Side-chain replacements in a minibinder against a bifunctional adenosylcobalamin biosynthesis protein

Target, from Alphaproteobacteria: MAPLEGVTLVLGGARSGKSAFAEKLVAESGLTPVYVATAQIFDEEMRDRIAHHRARRGPDWLLVEEHDDLEGVLARQASRGRAVLVDCLTLWVTNLMLAEADIEARSFALLDALAALESPVVLVSNEVGLGIVPDNRMARDFRDHAGRLNQEVAAHADHVVFMAAGLPMKLKG

Starting binder, 68 residues: MKIEPKISVIFDKETGLWVFDVPSNLKGEKHKALQDLLFATYTQEYADHGLIDIDKVINIDDYKKLKR

In silico complex, binder last:
């Protein structure tokens, strides 16, 4: 595989290996790895599990927790010598829905931030079509927003990988 | 901007289950739809990372039924 450059989108479903593959790309880049966590969970016991999980990545990883201002985090963190992993766009979309944000406007801002980067970024996202959420207006809105964002990021990205059963399938680049 | 998280996943020692909750001022169907969406997306991602067992997580509404 070529050296890690530009924007890479890693897609996959549940238990596809998408996060592990993205972590491998960044870990093997030779750059300082930055992990951007978009999940917003606050609980002492879960915090302990997350801390243990982070220790498995090793001490070299810089951790940033940001559920909302993803475009700002990229501007601040994606400096030369670093490789940034955003995990994940799926939860970012749900966070924006919870905040009642203008998702189209935020998507354009994210794409602008990606275009301005000086370092590699790997973005993780779920394949569209989550089947476990009851069919209602909000679930349909989520699928539309997440699907559109995946398409927009994929069109911008230099590399797109689809994970199936732990195996990467190159869709672009 | 740092906003305190409004999503919780708390381990209940009595049942051995992780209880998922999104406290919100929303009521009725809108609150339930939001809870179901966040439950599905957050618990799946956390299970994919090995942080929880997907078979041992429950949303707050179903947890309340269990305690009755």
């Amino acid at each position: 595989m070529a050296p890690l450059e530009g924007v890479t989108l890693v897609l996959g479903g549940a238990r596809s290996g998408k996060s592990a593959f993205a972590e491998k790309l960044v870990a093997e880049s030779g750059l300082t790895p930055v992990y951007v966590a978009t999940a917003q969970i606050f609980d002492e016991e879960m915090r302990d599990r997350i801390a243990h999980h982070r220790a498995r990545r090793g001490p070299d990883w810089l951790l940033v927790e940001e559920h909302d201002d993803l475009e700002g985090v990229l501007a601040r963190q994606a400096s030369r010598g670093r490789a940034v992993l955003v995990d994940c766009l799926t939860l970012w979309v749900t966070n924006l829905m919870l905040a009642e944000a203008d998702i189209e406007a935020r998507s354009f801002a994210l794409l602008d931030a990606l275009a301005a980067l000086e370092s590699p970024v790997v973005l993780v996202s779920n394949e569209v079509g989550l089947g476990i959420v009851p069919d209602n207006r909000m679930a349909r809105d989520f699928r539309d927003h997440a699907g559109r964002l995946n398409q927009e990021v994929a069109a911008h990205a230099d590399h797109v990988v689809f994970m199936a059963a732990g195996l990467p399938m190159k869709l672009k680049g | 901007m740092k906003i305190e998280p409004k999503i919780s996943v708390i381990f209940d020692k009595e049942t051995g289950l992780w209880v998922f909750d999104v406290p919100s001022n929303l009521k009725g169907e809108k609150h339930k739809a939001l809870q179901d969406l966040l439950f599905a997306t957050y618990t799946q991602e956390y299970a994919d990372h090995g942080l929880i067992d997907i078979d041992k997580v429950i949303n707050i509404d179903d947890y309340k039924k269990l305690k009755r």

The binder's first helix lies along a largely hydrophobic target surface formed by Leu91, Thr94, Leu98, Met138 and Phe142, and reaches a polar area around target Lys18, Asp87 and Asn126. Its strands and a loop meet the target between Gln40 and His53.

All structures and changes in binding described here are computed predictions, with no measurements behind them. Each trial modifies the template, meaning the best design so far. Residues belong to the binder unless marked as the target's.

Trial 1. The replacements are tyrosine 42 to asparagine, glutamate 45 to valine and leucine 51 to aspartate. Tyr42 hydrogen-bonds to target Gln40 and Asn95, Glu45 pairs with target Lys18, and Leu51 rests against target Arg49, Ile50 and His53. The modelled interaction is essentially unchanged, and the template stays. Asn42 makes little contact, Val45 meets target Ala39 and Leu91, and Asp51 keeps only a backbone hydrogen bond. Removing a negative charge near target Asp87 may offset the losses.

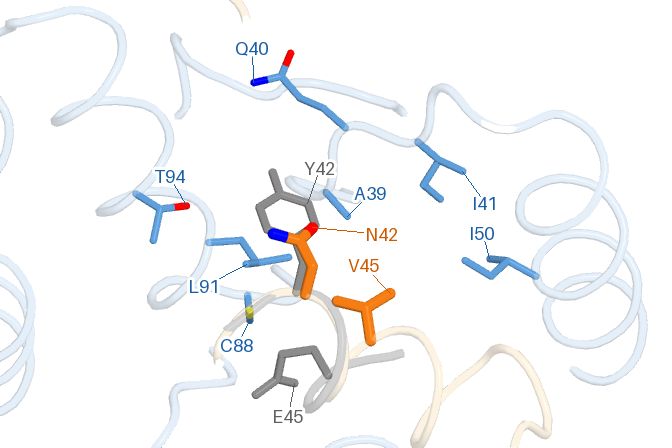
Glutamate 45 to valine and tyrosine 42 to asparagine near target Ala39, Gln40 and Leu91, with old side chains gray, new ones orange and target residues blue. Dashes in these pictures mark polar contacts in a single prediction; the text goes by what most predictions agree on, which may be fewer bonds.

Trial 2. Phenylalanine 11 to alanine is combined with leucine 37 to tyrosine and tyrosine 46 to glutamine. Phe11 touches target Glu45, Leu37 meets target Met97, Met138 and Phe142, and Tyr46 contacts target Ile41 and Met46. The modelled interaction gets much weaker, and the set is dropped. The binder cannot be placed reliably, so no new contacts are available to explain why.

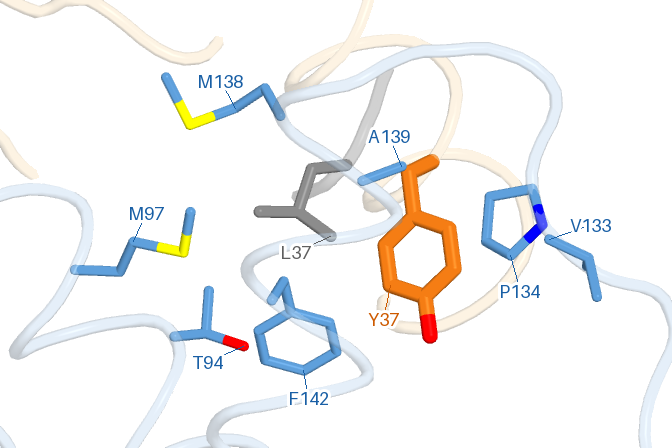
Leucine 37 to tyrosine beside target Met97, Met138 and Phe142.

Trial 3. Tyrosine 46 to glutamine is tested alone, removing the ring that lies against target Ile41 and Met46. The modelled interaction holds steady, as does the template. Gln46 still reaches target Met46, so the ring appears dispensable, and this replacement alone does not account for trial 2.

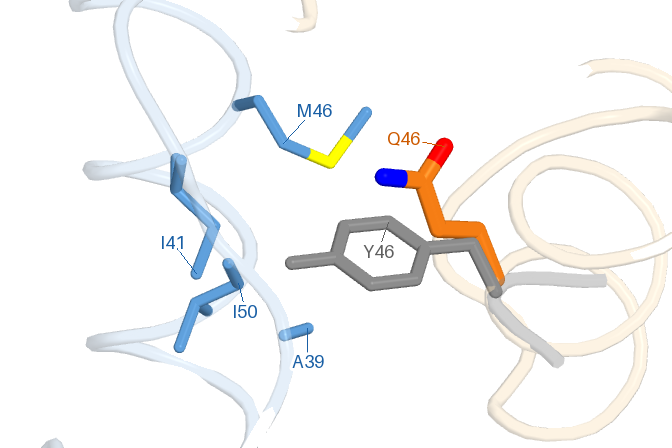
Tyrosine 46 to glutamine near target Ile41, Met46 and Ile50.

Trial 4. Phenylalanine 11 to lysine alters a strand residue touching target Glu45. There is no appreciable change in the modelled interaction, and the template stays. Lys11 only grazes that glutamate and forms no salt bridge. With this ring also dispensable, Tyr37 becomes the likeliest cause in trial 2, although Ala11 or the combination could be responsible.

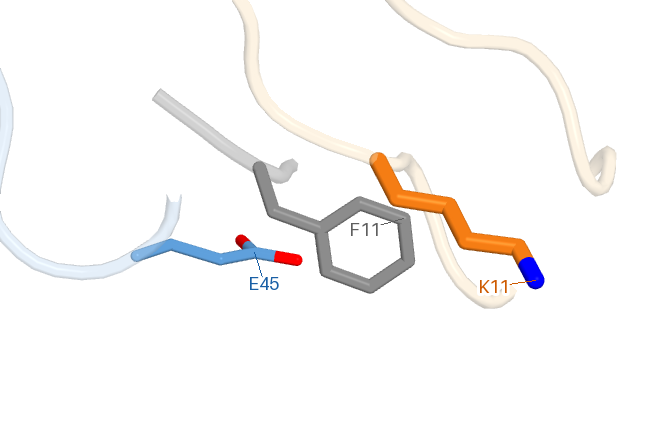
Phenylalanine 11 to lysine beside target Glu45.

Trial 5. Alanine 33 to glutamate lengthens a helix residue that contacts target Met138. The modelled interaction gets stronger, and this design becomes the template. Glu33 lies against target Asn136 and Met138 and hydrogen-bonds to the latter's backbone. That bond, which a methyl group cannot form, probably explains the gain, even though Glu45 loses its salt bridge to target Lys18.

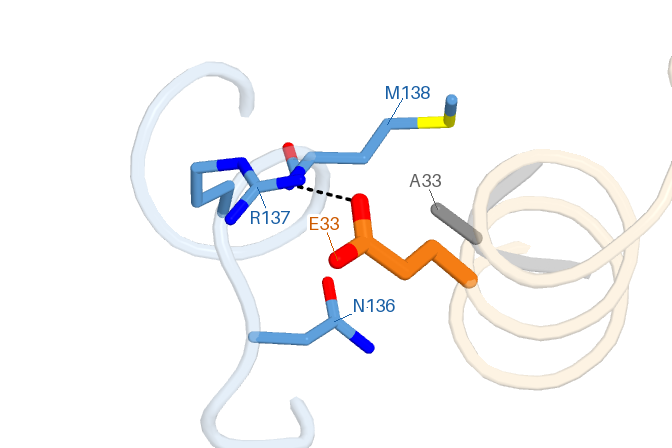
Alanine 33 to glutamate beside target Asn136, Arg137 and Met138.

Trial 6. The replacements are leucine 38 to arginine, alanine 40 to tryptophan and leucine 51 to glutamate. Leu38 contacts target Thr94 and Leu98, Ala40 skims the target's Ile132 to Pro134 loop, and Leu51 meets target Met46, Ile50 and His53. A weaker modelled interaction leaves the template in place. The binder's position is uncertain, so a penalty for putting charges at hydrophobic contacts is only a possibility.

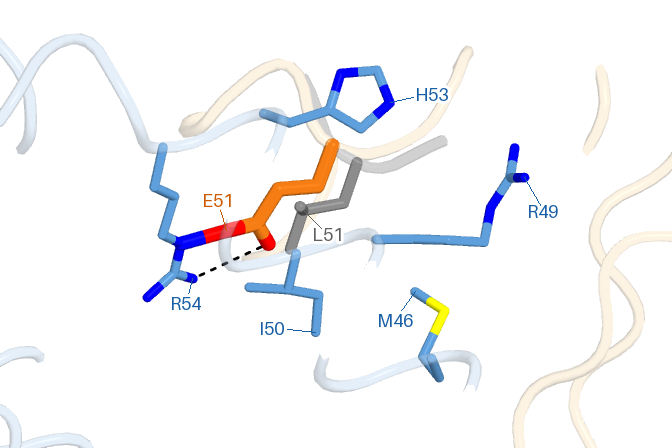
Leucine 51 to glutamate near target Met46, Ile50 and His53.

Trial 7. Tyrosine 42 to valine replaces a ring that touches target Ala39 and Leu91 and hydrogen-bonds to target Asn95 and the Gln40 backbone. The modelled interaction weakens, so Tyr42 stays. Val42 retains only the contact with target Leu91. Lost hydrogen bonds and valine's poor fit to helices may both matter. Asparagine also loses those bonds in trial 1, where the accompanying replacements may mask the cost.

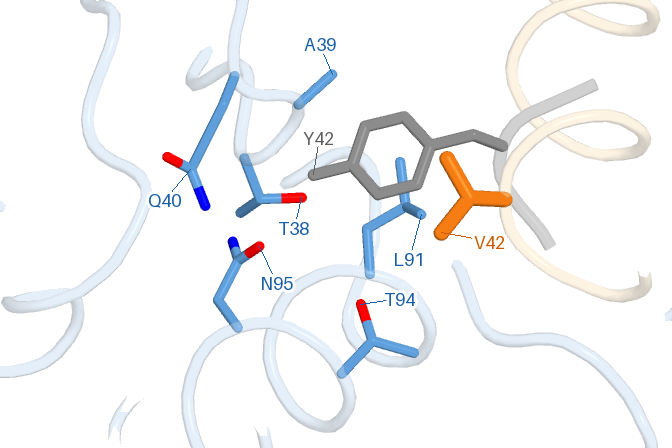
Tyrosine 42 to valine near target Gln40, Leu91 and Asn95.

Trial 8. Leucine 37 to phenylalanine accompanies threonine 41 to valine and glutamate 45 to tyrosine. Leu37 touches target Met138 and Phe142, Thr41 touches target Phe142, and Glu45 sits by target Leu91 and the like-charged Asp87. The modelled interaction strengthens, and all three enter the template. Phe37 adds contacts with target Thr94 and Ala139, Val41 meets target Leu91, and Tyr45 lies against target Ala39 and Leu91. Fuller hydrophobic contact and less repulsion are plausible causes, though no replacement is isolated. Glu33 also trades its bond to target Met138 for one from its own backbone to target Asn136.

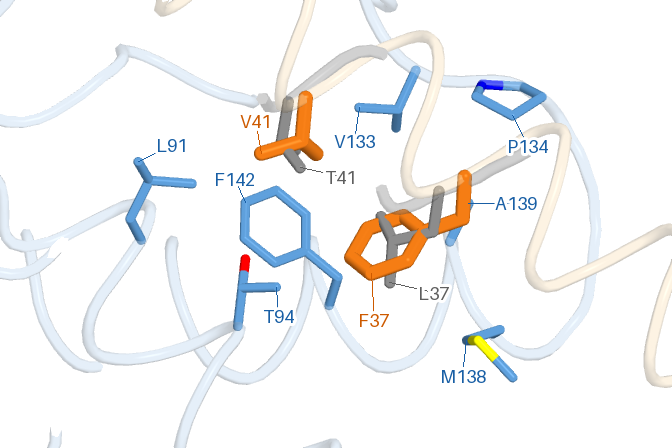
Leucine 37 to phenylalanine and threonine 41 to valine near target Leu91, Met138 and Phe142.

Trial 9. The replacements are serine 8 to glutamine, valine 9 to alanine and leucine 38 to serine. Ser8 and Leu38 make only marginal contact, while Val9 touches target Met46 and hydrogen-bonds through its backbone to target Asp43. The modelled interaction is far weaker, and none is kept. The binder shifts, all three new residues make scant contact, and Ile3 loses its backbone hydrogen bond to target Leu98. The larger hydrophobic side chains may have helped seat the binder.

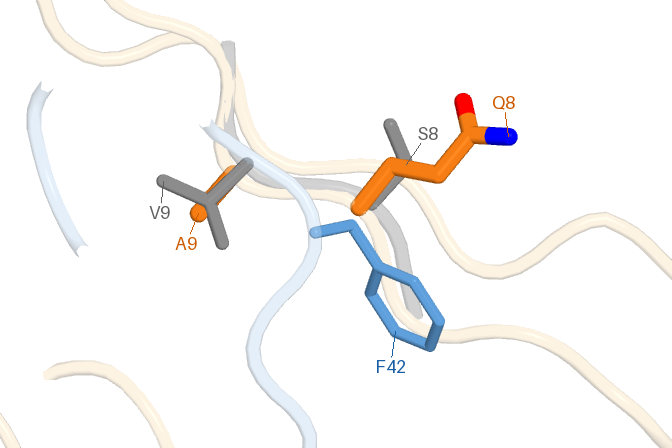
Valine 9 to alanine and serine 8 to glutamine near target Phe42, with the old binder superimposed on the new pose.

Trial 10. Tyrosine 42 to phenylalanine joins tyrosine 46 to tryptophan and aspartate 55 to leucine. Tyr42 bonds to the target's Gln40 backbone, Tyr46 touches target Met46, and Asp55 brushes target Arg15. Together they weaken the modelled interaction and are discarded. The new Phe42 contacts target Phe42 and Leu91, while Trp46 and Leu55 meet target Met46. The missing hydroxyl bond may contribute, consistent with trial 7, but Met1, Ile3 and Val9 also lose backbone bonds to the target.

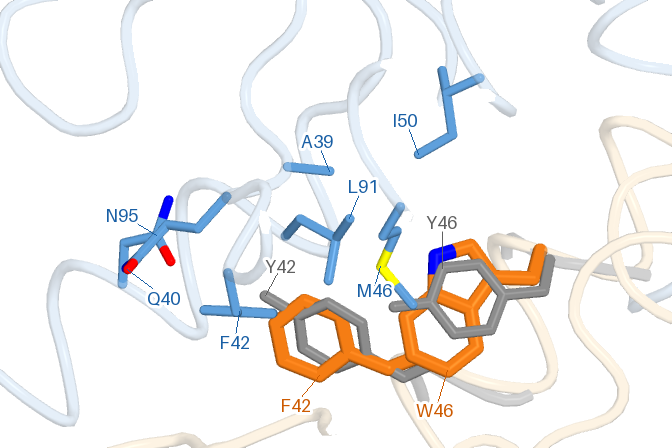
Tyrosine 42 to phenylalanine and tyrosine 46 to tryptophan near target Gln40, Met46 and Leu91.

Trial 11. The replacements are lysine 6 to tyrosine, aspartate 36 to glutamate and alanine 40 to phenylalanine. Lys6 has no consistent partner, Asp36 touches target Pro134, and Ala40 touches target Val133. The modelled interaction stays about level, and the template is retained. Tyr6 hydrogen-bonds to the target's Phe42 backbone, Glu36 bonds to target Asn136, and Phe40 covers target Ile132 to Pro134. Backbone bonds lost at Val9 and Glu33 may cancel these gains.

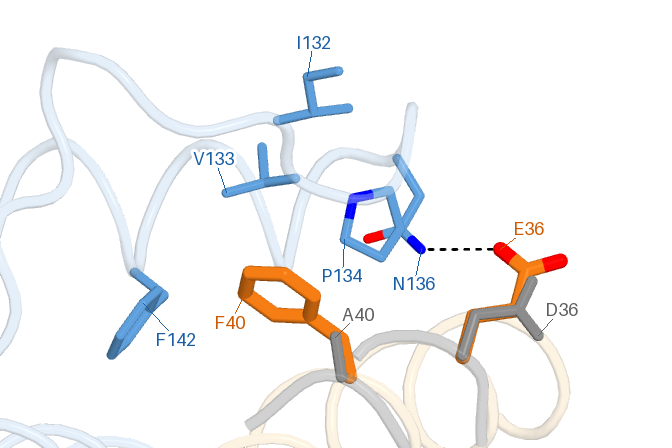
Alanine 40 to phenylalanine and aspartate 36 to glutamate near target Val133, Pro134 and Asn136.

Trial 12. Aspartate 36 to tryptophan is combined with alanine 40 to isoleucine and tyrosine 46 to phenylalanine. The old residues touch target Pro134, Val133 and Met46, respectively. The modelled interaction gets weaker, so the template stands. Trp36 scarcely reaches target Asn136, Ile40 has no lasting contact, and Phe46 meets target Ile41 instead. Gln44 also loses its hydrogen bond to target Ile132, suggesting a poorer fit along that loop.

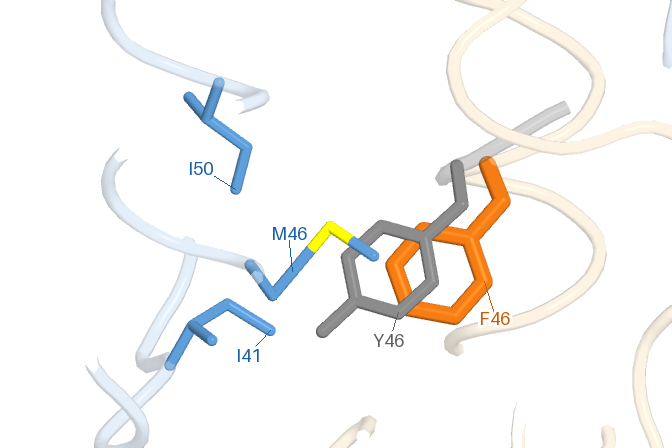
Tyrosine 46 to phenylalanine near target Ile41, Met46 and Ile50.

Trial 13. The replacements are leucine 38 to threonine, glutamine 44 to phenylalanine and tyrosine 45 to methionine. Leu38 grazes target Thr94, Gln44 hydrogen-bonds to target Asn126 and Ile132, and Tyr45 contacts target Ala39 and Leu91. The modelled interaction weakens sharply, and the set is dropped. In a shifted arrangement, Thr38 meets target Leu98, Phe44 meets target Ile132, and Met45 meets target Leu91 and Asn126. Phenylalanine cannot supply glutamine's hydrogen bonds, which may be part of the cost.

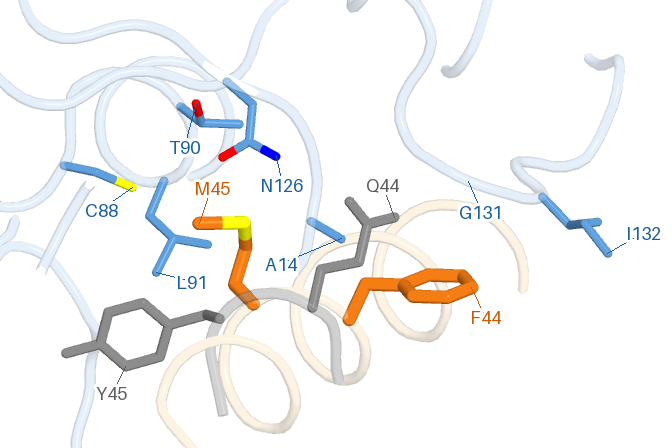
Tyrosine 45 to methionine and glutamine 44 to phenylalanine near target Leu91, Asn126 and Ile132.

Trial 14. Lysine 6 to tyrosine and aspartate 36 to glutamate return, now with proline 23 to phenylalanine. Of the old residues, only Asp36 has a steady contact, with target Pro134. The modelled interaction gets stronger, giving a new template. Tyr6 lies against target Phe42 and Asp43, and the longer Glu36 adds a hydrogen bond to target Asn136. Phe23 has no consistent target contact. The difference from trial 11 could reflect keeping Ala40 or an indirect effect of Phe23, and the contacts do not settle which.

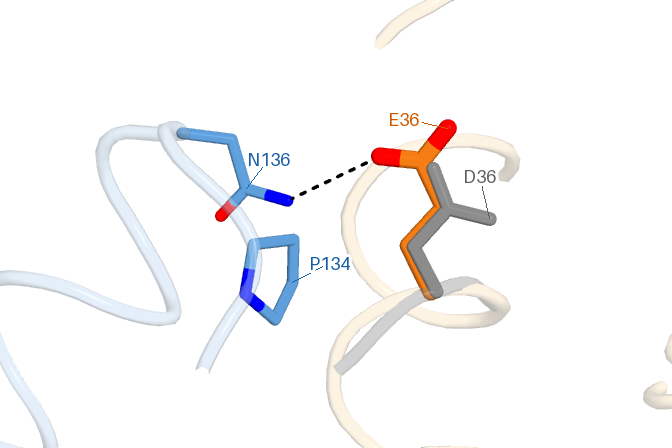
Aspartate 36 to glutamate beside target Pro134 and Asn136.

Trial 15. The replacements are tyrosine 6 to arginine, isoleucine 7 to arginine and alanine 40 to valine. Tyr6 and Ile7 both contact target Phe42, while Ala40 skims target Ile132 to Pro134. A much weaker modelled interaction rules the set out. Val40 sits more closely against that loop, but both arginines make little contact. Losing the hydrophobic cover on target Phe42 is a likely contributor.

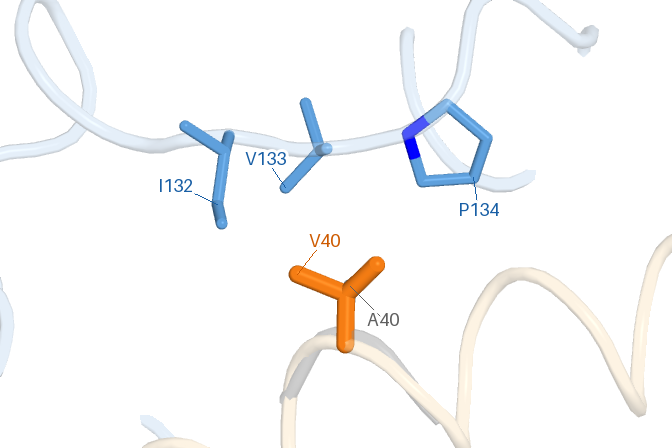
Alanine 40 to valine beside target Ile132, Val133 and Pro134.

Trial 16. Valine 9 to leucine accompanies leucine 34 to phenylalanine and tyrosine 45 to histidine. Val9 engages target Asp43 and Met46, Leu34 touches target Met138, and Tyr45 contacts target Ala39 and Leu91. The modelled interaction becomes far weaker, and the template stays. Phe34 adds contacts with target Met97 and Leu98, but His45 keeps only target Leu91, and Leu9 and Ile3 lack the earlier backbone bonds. Poorer seating of the first strand may outweigh the added contact.

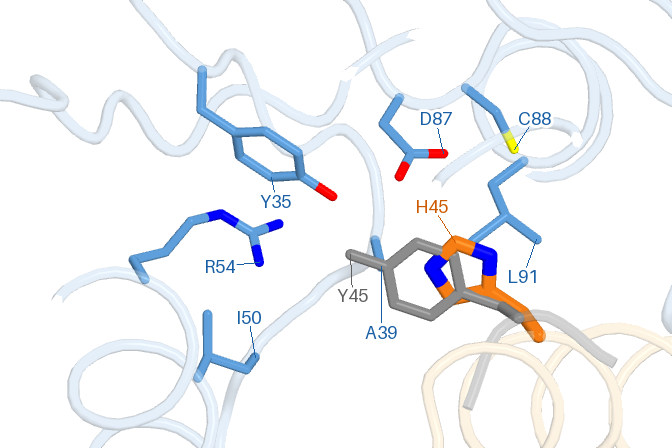
Tyrosine 45 to histidine near target Ala39, Asp87 and Leu91.

The best design overall comes from trial 14: MKIEPYISVIFDKETGLWVFDVFSNLKGEKHKELQEFLFAVYTQYYADHGLIDIDKVINIDDYKKLKR

It carries Tyr6, Phe23, Glu33, Glu36, Phe37, Val41 and Tyr45, and its modelled interaction is much stronger than that of the starting binder, with a confidently predicted interface.

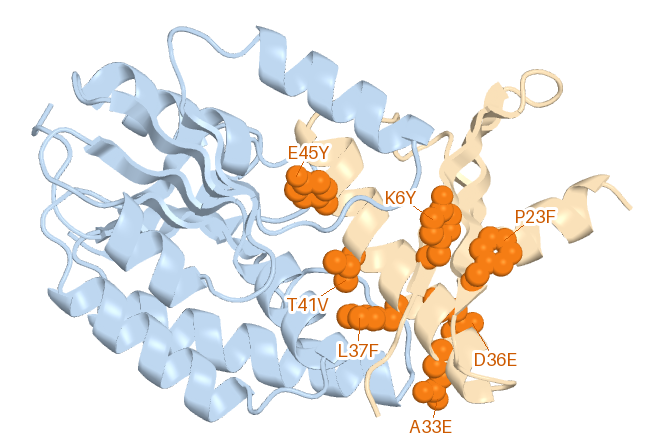
The final complex, with the target pale blue, the binder pale orange and side chains that differ from the start as orange spheres.

The predictions favor a hydrophobic helix face, with Phe37, Val41 and Tyr45 covering target Ala39, Leu91, Met138 and Phe142, although these three are supported only as a group. Around that face they favor hydrogen-bonding residues: glutamates at 33 and 36 near target Asn136, Tyr42 at target Gln40, and Gln44 at target Asn126. Of these, only Glu33 and Tyr42 are backed by single replacements. Asp48 and His49 engage target Lys18 and Asp87, respectively, but are never varied.

Beyond the helix, the predictions favor aromatic or aliphatic residues at 6 and 7 against target Phe42, with Val9 and Leu51 against target Met46. Backbone bonds from Ile3 to target Leu98 and from Val9 to target Asp43 appear worth preserving, whereas positions 11 and 46 each tolerate a polar replacement. The predictions disfavor valine at 42, as well as combinations that put arginines at 6 and 7, resize Val9, make position 38 polar, place tyrosine at 37 or remove the amide of Gln44.